# Fitting a nanobody to a charged helix and its neighbouring strand

This site mixes greasy and charged chemistry. A helix displays leucine and phenylalanine beside glutamate and arginine, while a nearby strand ends at an aspartate. A binder has to cover the hydrophobic side chains without leaving the charges buried and unpartnered.

The target is an Activator of Hsp90 ATPase homologue 1/2-like C-terminal domain-containing protein from Nocardioides. All structures and binding effects here come from computed models of the complex, and none is measured.

Target sequence: MDPHRHVVALDVDAATAFEVFTERISEWWPEAYSPDPDAFDGVRIEPRVGGLVVMTDIHGDELVLGEVTAWDPGTTYAQTWTLTQDPDSPSSLTVRFADTDTGSEVVVEHGGWHEGNVAHRDKFGDWPLILERFAFVSGT

Starting nanobody: EVQLVESGGGLVQAGESLRLSCAASGSIADAERVGWYRQPPGKQREGVAAISSEGYLFYAESVKGRFAISKANAKNTVYLQMNSLRPEDTAVYYCKVHKENNFYWGQGTQVTVSS

Predicted starting complex, target first:
Amino acid sequence: MDPHRHVVALDVDAATAFEVFTERISEWWPEAYSPDPDAFDGVRIEPRVGGLVVMTDIHGDELVLGEVTAWDPGTTYAQTWTLTQDPDSPSSLTVRFADTDTGSEVVVEHGGWHEGNVAHRDKFGDWPLILERFAFVSGT
Amino acid sequence: EVQLVESGGGLVQAGESLRLSCAASGSIADAERVGWYRQPPGKQREGVAAISSEGYLFYAESVKGRFAISKANAKNTVYLQMNSLRPEDTAVYYCKVHKENNFYWGQGTQVTVSS
């Protein structure tokens, strides 16, 4: 089954785009895409392969939503994805960054769909809206 | 190519309001995004407010509830209503349009809020 694939054009360089996507993810991740939007406090990514992707709430409770599988600043970020899925059947997110003449281009692919998890694939139709928030925060 | 001209900036007292306008030389109805950015003194440019092609509104947390973005497609104009202004809102304000994979910026208009 094909990944969800999205291309985002930014007027900042790829290094900045990578920083906003990873280190500043809490500034743009929408609370509506959390288990309890009223309690959402943020998302953090541990900056290394094997690092955890963690969503936190206002009570200090944590939810692991993935594990980092690639960390190449300014070029590639990748993680497994388990939010709303069986932890034993994760999907995957790959994000590639490249400089362009007018800034950068970011390609986001949410894939890794197979018979064990494909039922969840259609839950992820809102990537365009989520990535508009990313673009808004990154537009410097 | 789209040219953008901001107007409506000036010097005001804290708590007052201003309305910025951004006149575009071409259609903004189908732009992927239109918005306002600002550069405070000695700081990097930051996003203030934006409208997506589907009409979703985005605001910086620091301006939510005080600022309102709108656009008038028939006039090719983007507006920013700025209420309850604070000294920290002092900045050069820029209109930005993302259309057909190109980025267009205005020249900026100065907003200065004195205490």
């Amino acid at each position: 089954m094909d990944p969800h694939r999205h291309v985002v054009a930014l007027d900042v360089d790829a290094a900045t785009a990578f920083e906003v996507f990873t280190e500043r993810i809490s500034e743009w991740w929408p609370e509506a895409y959390s288990p309890d939007p009223d309690a959402f406090d943020g998302v953090r990514i541990e900056p290394r392969v094997g690092g955890l992707v963690v969503m936190t709430d206002i009570h200090g409770d944590e939810l692991v939503l993935g594990e980092v599988t690639a960390w190449d600043p300014g070029t590639t970020y990748a993680q497994t994805w388990t939010l709303t899925q069986d932890p034993d059947s994760p999907s995957s997110l790959t994000v590639r960054f490249a400089d362009t003449d007018t800034g950068s281009e970011v390609v986001v692919e949410h894939g890794g769909w197979h018979e064990g998890n494909v039922a969840h694939r259609d839950k992820f139709g809102d990537w365009p809206l989520i990535l508009e928030r990313f673009a808004f925060v990154s537009g410097t | 190519e789209v040219q953008l001209v901001e107007s409506g900036g000036g010097l005001v007292q804290a708590g007052e309001s201003l309305r910025l306008s951004c006149a575009a030389s071409g259609s903004i109805a189908d732009a992927e995004r239109v918005g306002w950015y600002r550069q405070p003194p000695g700081k990097q440019r930051e996003g203030v407010a934006a409208i997506s092609s589907e009409g979703y509104l985005f605001y910086a947390e620091s301006v939510k509830g005080r600022f309102a973005i709108s656009k008038a497609n028939a006039k090719n104009t983007v507006y920013l209503q700025m209420n309850s202004l604070r000294p920290e809102d002092t900045a050069v304000y820029y209109c930005k349009v993302h259309k057909e994979n190109n980025f267009y910026w205005g020249q900026g208009t100065q907003v200065t809020v004195s205490s």

Numbering is sequential along each chain, with no antibody scheme applied. Initially, the binder's Ala50, Tyr56 and Phe58 cover the target helix around Leu129 and Phe136, and its Arg33 pairs with the target's Glu132. Binder Lys96 and Phe103 meet target Asp11, and Tyr37 rests on target Gly139. Every swap is made in the binder, on the running best.

## Step 1: Glu32→Ser, Phe58→Trp, Phe103→Tyr

Here the three swaps lower predicted binding. The model finds no dependable arrangement for the complex. Glu32 in CDR1 has no steady contact to lose, whereas Phe58 in CDR2 covers the target's Leu129, Glu132, Arg133 and Phe136, and Phe103 in CDR3 covers its Leu10 and Asp11. Enlarging both rings may crowd these patches.

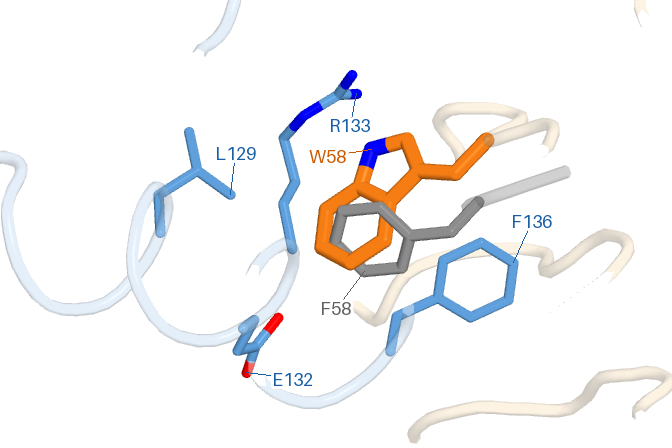
Phe58→Trp beside target Leu129, Glu132, Arg133 and Phe136, with the old side chain gray, the new one orange and target residues blue. The close-ups each come from a single predicted structure, whose polar contacts are dashed; the text goes by what most predictions agree on, which may be fewer bonds.

## Step 2: Glu32→His, Phe103→Ile

Per the model, this pair probably lowers affinity a great deal. No reliable complex emerges. Isoleucine keeps position 103 hydrophobic, but its branched shape may sit poorly against the target's Leu10 and Asp11. His32 could also contribute.

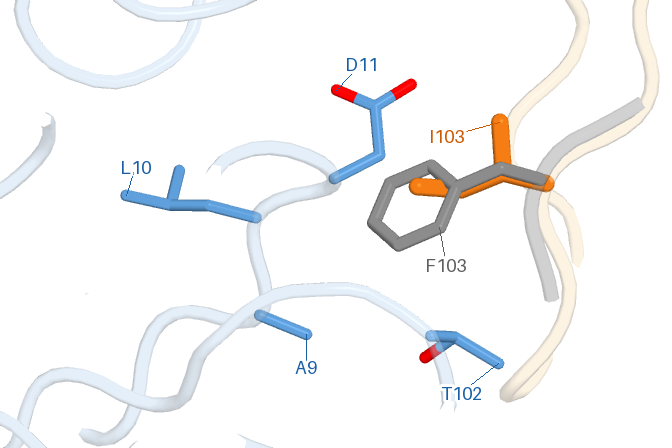
Phe103→Ile, overlaid on the earlier complex, near target Ala9, Leu10, Asp11 and Thr102.

## Step 3: Arg33→Tyr, Ala50→Val, Lys96→Arg

Relative to the running best, these swaps are predicted to make a much poorer binder. The nanobody's placement becomes uncertain. Tyrosine cannot reproduce Arg33's salt bridge to target Glu132, valine adds bulk where Ala50 meets target Phe136, and arginine reshapes the charge facing target Asp11. Any of these could be responsible.

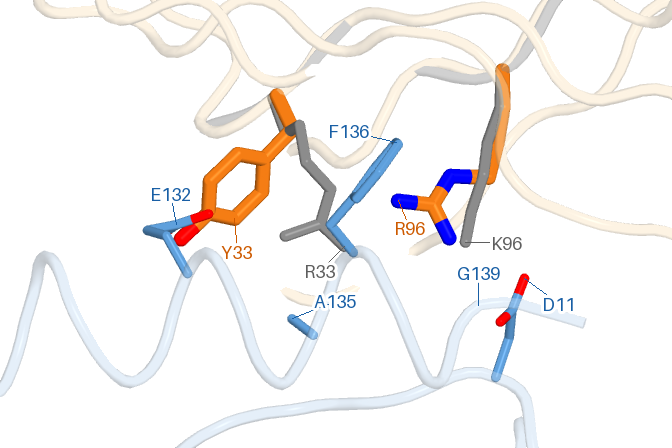
Arg33→Tyr and Lys96→Arg, superposed on the earlier complex, with target Asp11, Glu132 and Phe136 among the neighbours.

## Step 4: Arg33→Lys, Phe58→Asp, Phe103→Ile

Here the trio sharply lowers modelled binding. No settled interface remains to inspect. Lysine preserves the charge at 33, but two contacting rings disappear. Aspartate would also bring a negative charge near the target's Glu132, a plausible extra penalty.

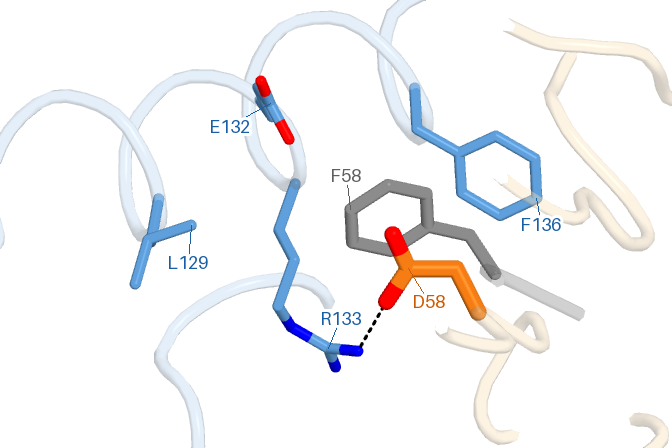
Phe58→Asp beside target Leu129, Glu132, Arg133 and Phe136.

## Step 5: Tyr59→Ser, Phe103→Leu

Per the model, these two swaps probably cut affinity severely. The docking is again unresolved. Tyr59 in CDR2 only grazes target Phe136, so suspicion falls on leucine replacing the ring against target Leu10 and Asp11, although losing Tyr59 might disturb the nanobody itself.

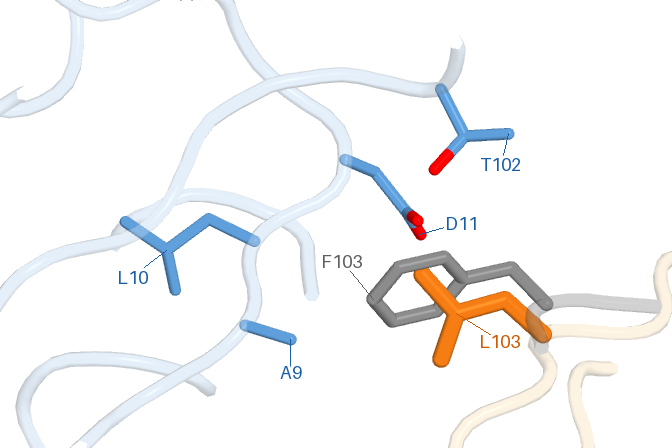
Phe103→Leu near target Ala9, Leu10, Asp11 and Thr102.

## Step 6: Gly55→Glu, Tyr56→Asn, Phe103→His

Relative to the running best, this combination makes a better predicted binder, and all three swaps carry forward. None of the new side chains holds a steady contact: position 55 stays free, 56 releases target Leu129, and 103 releases target Leu10 and Asp11.

Instead, the nanobody shifts. Its Arg33 gains a hydrogen bond to the target's Thr140 backbone, Tyr37 settles against target Phe136, and Arg45 replaces Lys96 as the partner of target Asp11. Phe58 also leaves target Leu129. The gain may come from this reseating, but no single swap can be credited.

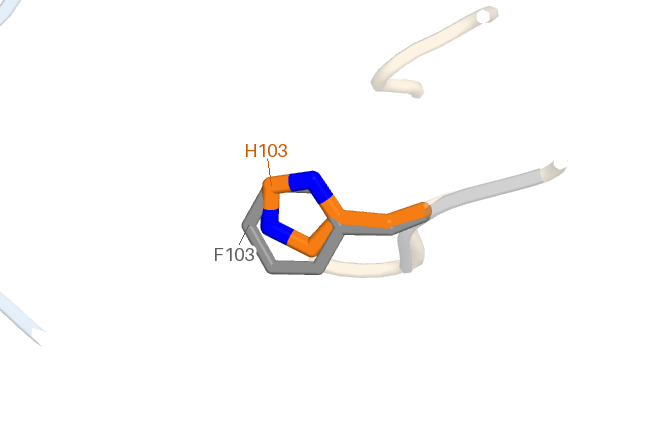
Phe103→His, with the old binder placed in the new orientation and no target residue near enough to draw.

## Step 7: Phe58→Asn, Lys96→Asn

Here the two asparagines greatly reduce predicted binding. The model cannot place the binder with assurance. Phe58 has been covering target Glu132, Arg133 and Phe136, while Lys96 hydrogen-bonds to the target's Thr140 backbone. A short amide probably supplies neither the ring's surface nor the lysine's reach.

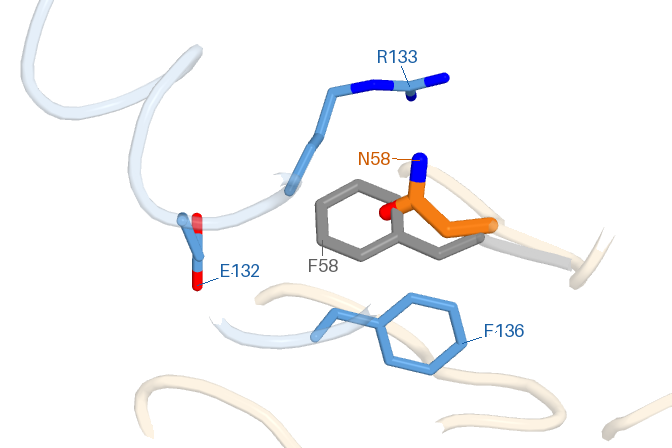
Phe58→Asn, overlaid on the earlier complex, beside target Glu132, Arg133 and Phe136.

## Step 8: Arg33→Lys, Ala50→Trp, Lys96→Asn

Per the model, this set probably weakens affinity drastically. It yields no well-defined complex. Arg33 and Lys96 both bond to target backbone in the running best, and those bonds are put at risk. Tryptophan may also be too large where Ala50 already touches target Phe136.

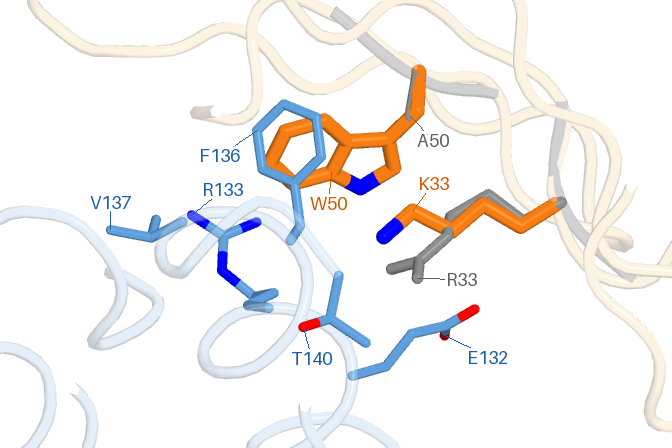
Arg33→Lys and Ala50→Trp, superposed on the earlier complex, near target Glu132, Arg133, Phe136, Val137 and Thr140.

## Step 9: Glu32→Ser, Arg33→Ala, Tyr59→Trp

Relative to the running best, the three swaps give a far weaker modelled binder. Its position is left in doubt. Alanine cannot make Arg33's hydrogen bonds to the backbone of target Glu132 and Thr140. Glu32 and Tyr59 only brush the helix, though their replacements could alter the binder's loops.

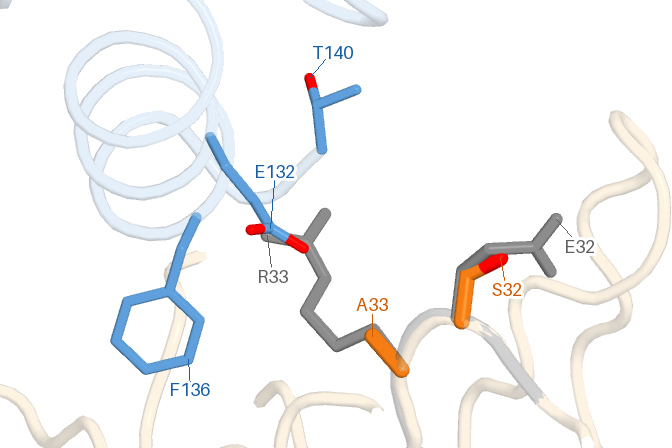
Arg33→Ala and Glu32→Ser, overlaid on the earlier complex, near target Glu132, Phe136 and Thr140.

## Step 10: Arg33→Leu, Lys96→Tyr

Here the pair lowers computed binding steeply. No trustworthy arrangement appears. Both positive side chains that donate hydrogen bonds to the target's Thr140 backbone are removed together, so their separate importance is unclear.

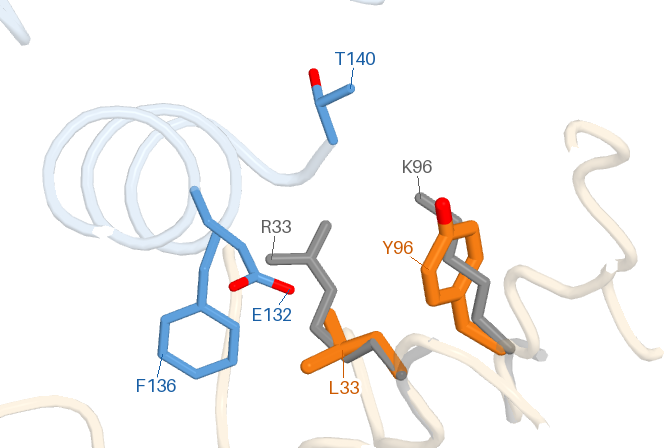
Arg33→Leu and Lys96→Tyr, superposed on the earlier complex, near target Glu132, Phe136 and Thr140.

## Step 11: Arg33→Met, Asn102→Thr

Per the model, these swaps probably leave affinity about the same, and neither is kept. Met33 loses the bonds to target Glu132 and Thr140, while the binder's position 102 in CDR3 stays out of steady contact. Arg33's bonds look dispensable, which points toward Lys96 in the previous step.

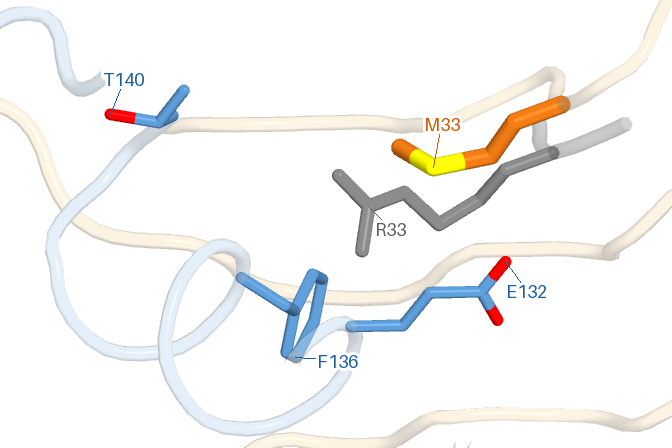
Arg33→Met near target Glu132, Phe136 and Thr140.

## Step 12: Arg33→Asn, Tyr59→Phe

Relative to the running best, this pair makes an equivalent predicted binder, so it is not adopted. Asn33 has no lasting target contact, and Phe59 skims target Phe136 just as tyrosine does. Neither the charge at 33 nor the hydroxyl at 59 seems essential.

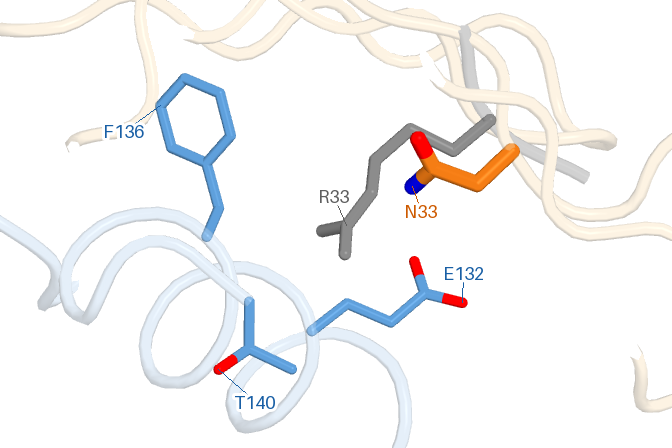
Arg33→Asn near target Glu132, Phe136 and Thr140.

## Step 13: Arg33→Lys, Phe58→Val

Here the two swaps keep modelled binding steady, leaving the running best unchanged. Lys33 only just reaches target Glu132. Val58 gives up target Glu132 and Arg133 but still touches Phe136, suggesting that this hydrophobic contact can suffice without a ring.

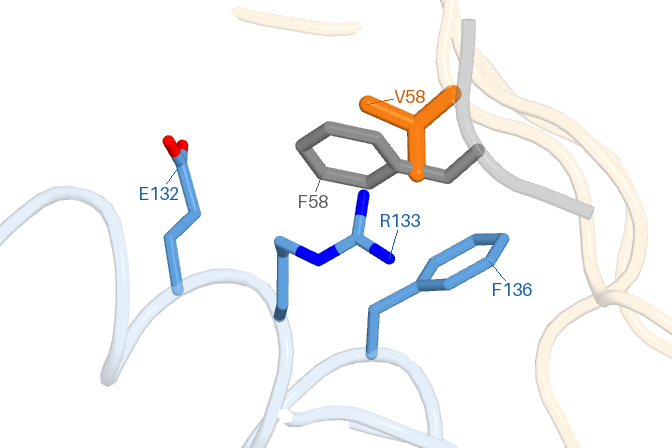
Phe58→Val beside target Glu132, Arg133 and Phe136.

## Step 14: Arg33→Met, Phe58→His

Per the model, this pair probably boosts affinity, and it becomes the running best. His58 retains contact with target Glu132, Arg133 and Phe136 and adds a hydrogen bond to Glu132. Met33 lies against that glutamate in place of arginine's backbone bonds. Since Met33 brought no gain in step 11, histidine is the likelier contributor, offering both a flat ring and a polar nitrogen.

The binder shifts again. Its Ser52 now hydrogen-bonds to target Glu132, and Tyr37 trades packing on target Phe136 for a bond to its backbone. Arg45 lets go of target Asp11 and Gly139.

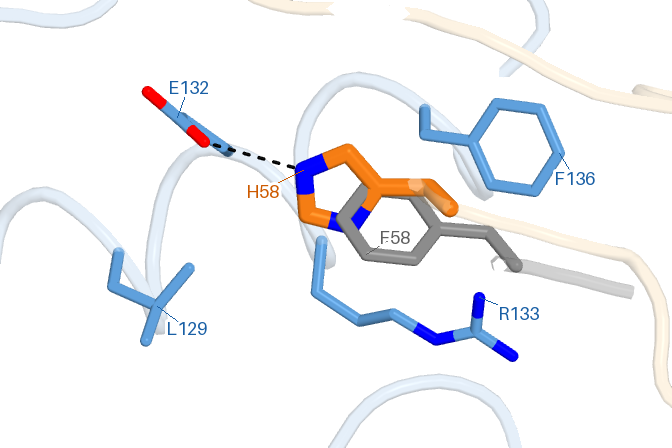
Phe58→His beside target Leu129, Glu132, Arg133 and Phe136.

## Step 15: Ala50→Lys, Ser52→Ala, His103→Phe

Relative to the running best, these swaps are expected to make a much worse binder. The complex no longer resolves. Lysine puts a long, charged chain against target Phe136, and alanine removes Ser52's bond to target Glu132. Either could mask the effect of replacing His103, which by now rests on target Leu10 and Asp11.

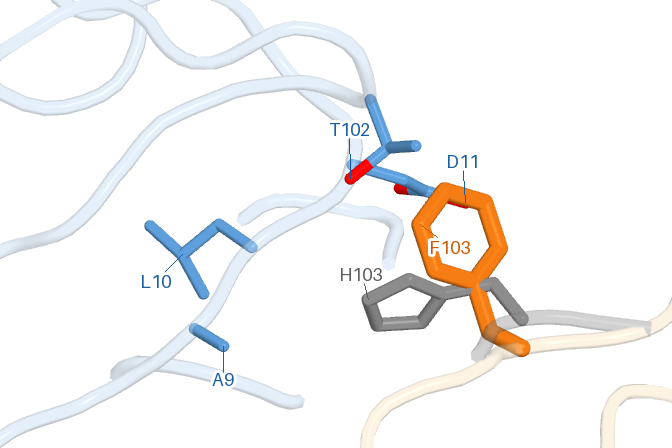
His103→Phe, overlaid on the earlier complex, near target Ala9, Leu10, Asp11 and Thr102.

## Step 16: Asn56→Asp, His58→Tyr, Lys96→Glu

Here the trio causes a large drop in predicted binding. The model offers no firm placement. In the running best, Asn56 and His58 hydrogen-bond to target Glu132, and Lys96 again pairs with target Asp11. The new acids would face acids, making repulsion a likely cause, and tyrosine may not match histidine's geometry.

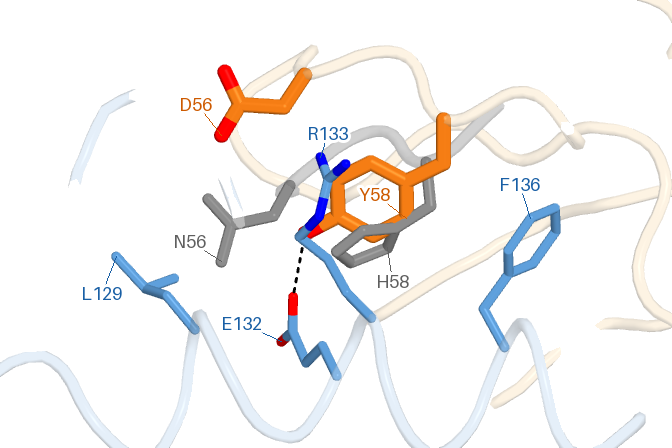
His58→Tyr and Asn56→Asp beside target Leu129, Glu132, Arg133 and Phe136.

## Step 17: Asn101→Thr, His103→Phe

Per the model, this pair probably raises affinity greatly, and both swaps are kept. Phe103 extends histidine's contact with target Leu10 and Asp11 to include Ala9 and Thr102. Position 101 in CDR3 merely trades a glancing touch on target Ala9 for one on target Thr102.

Broader hydrophobic packing is the natural explanation, although Thr101 may help shape the loop. The result also suggests that step 15 suffered from its CDR2 swaps.

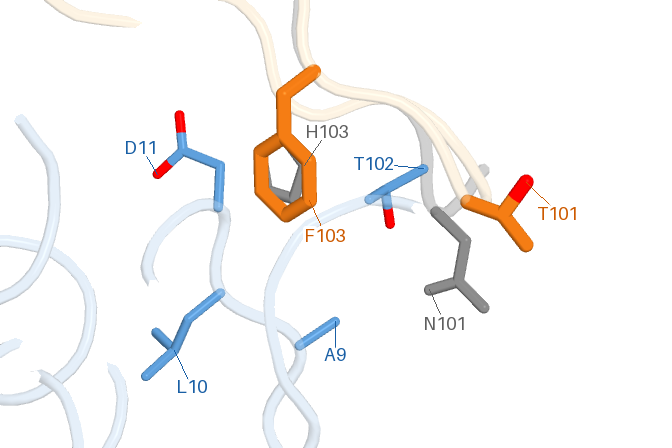
His103→Phe and Asn101→Thr near target Ala9, Leu10, Asp11 and Thr102.

## Step 18: Met33→Arg, His98→Val, Phe103→Asn

Relative to the running best, the three swaps make a far poorer predicted binder. No convincing complex is found. Asparagine probably cannot cover Phe103's patch on the target strand. Arginine also replaces Met33 against target Glu132, and valine replaces a CDR3 histidine that skirts target Ala9, so the blame may be shared.

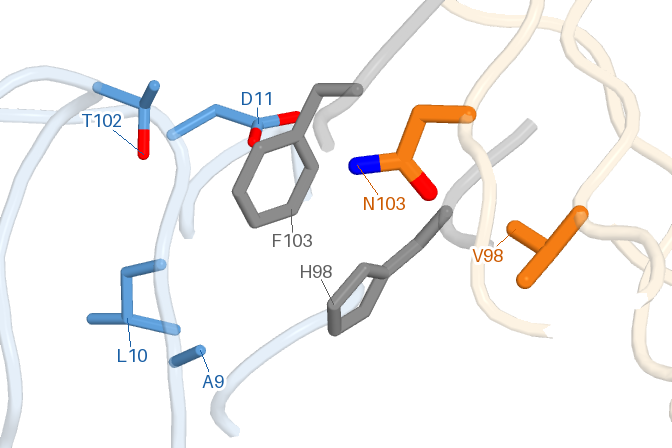
Phe103→Asn and His98→Val near target Ala9, Leu10, Asp11 and Thr102.

## What this target wants

The best design comes from step 17 and is predicted to bind far better than the start, with a well-defined interface. It carries Arg33→Met, Gly55→Glu, Tyr56→Asn, Phe58→His and Asn101→Thr, with the original Phe103 restored.

Final nanobody: EVQLVESGGGLVQAGESLRLSCAASGSIADAEMVGWYRQPPGKQREGVAAISSEENLHYAESVKGRFAISKANAKNTVYLQMNSLRPEDTAVYYCKVHKETNFYWGQGTQVTVSS

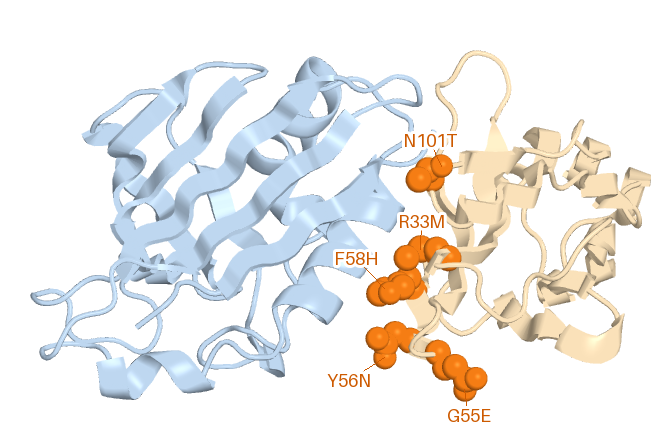
The final complex, with the target pale blue, the binder pale orange and side chains that differ from the start as orange spheres.

Along the helix, the predictions favor neutral hydrogen-bond partners for target Glu132, supplied by binder Ser52, Asn56 and His58, with Met33 alongside. They favor His58's ring and a small Ala50 against target Phe136. At the strand, they favor Phe103 for packing and Lys96 for a salt bridge to target Asp11.

The framework contributes too. Binder Tyr37 and Arg45 bond to the backbone of target Phe136 and Thr140, respectively, and Trp105 bonds to target Asp11. Binder Lys64 remains near target Arg133, a like-charge pairing left untested.

The predictions argue against enlarging Ala50, replacing Lys96, placing acids opposite target Glu132 or Asp11, and using aliphatic side chains or asparagine at 103. Each warning comes from combined swaps, so its individual weight remains uncertain.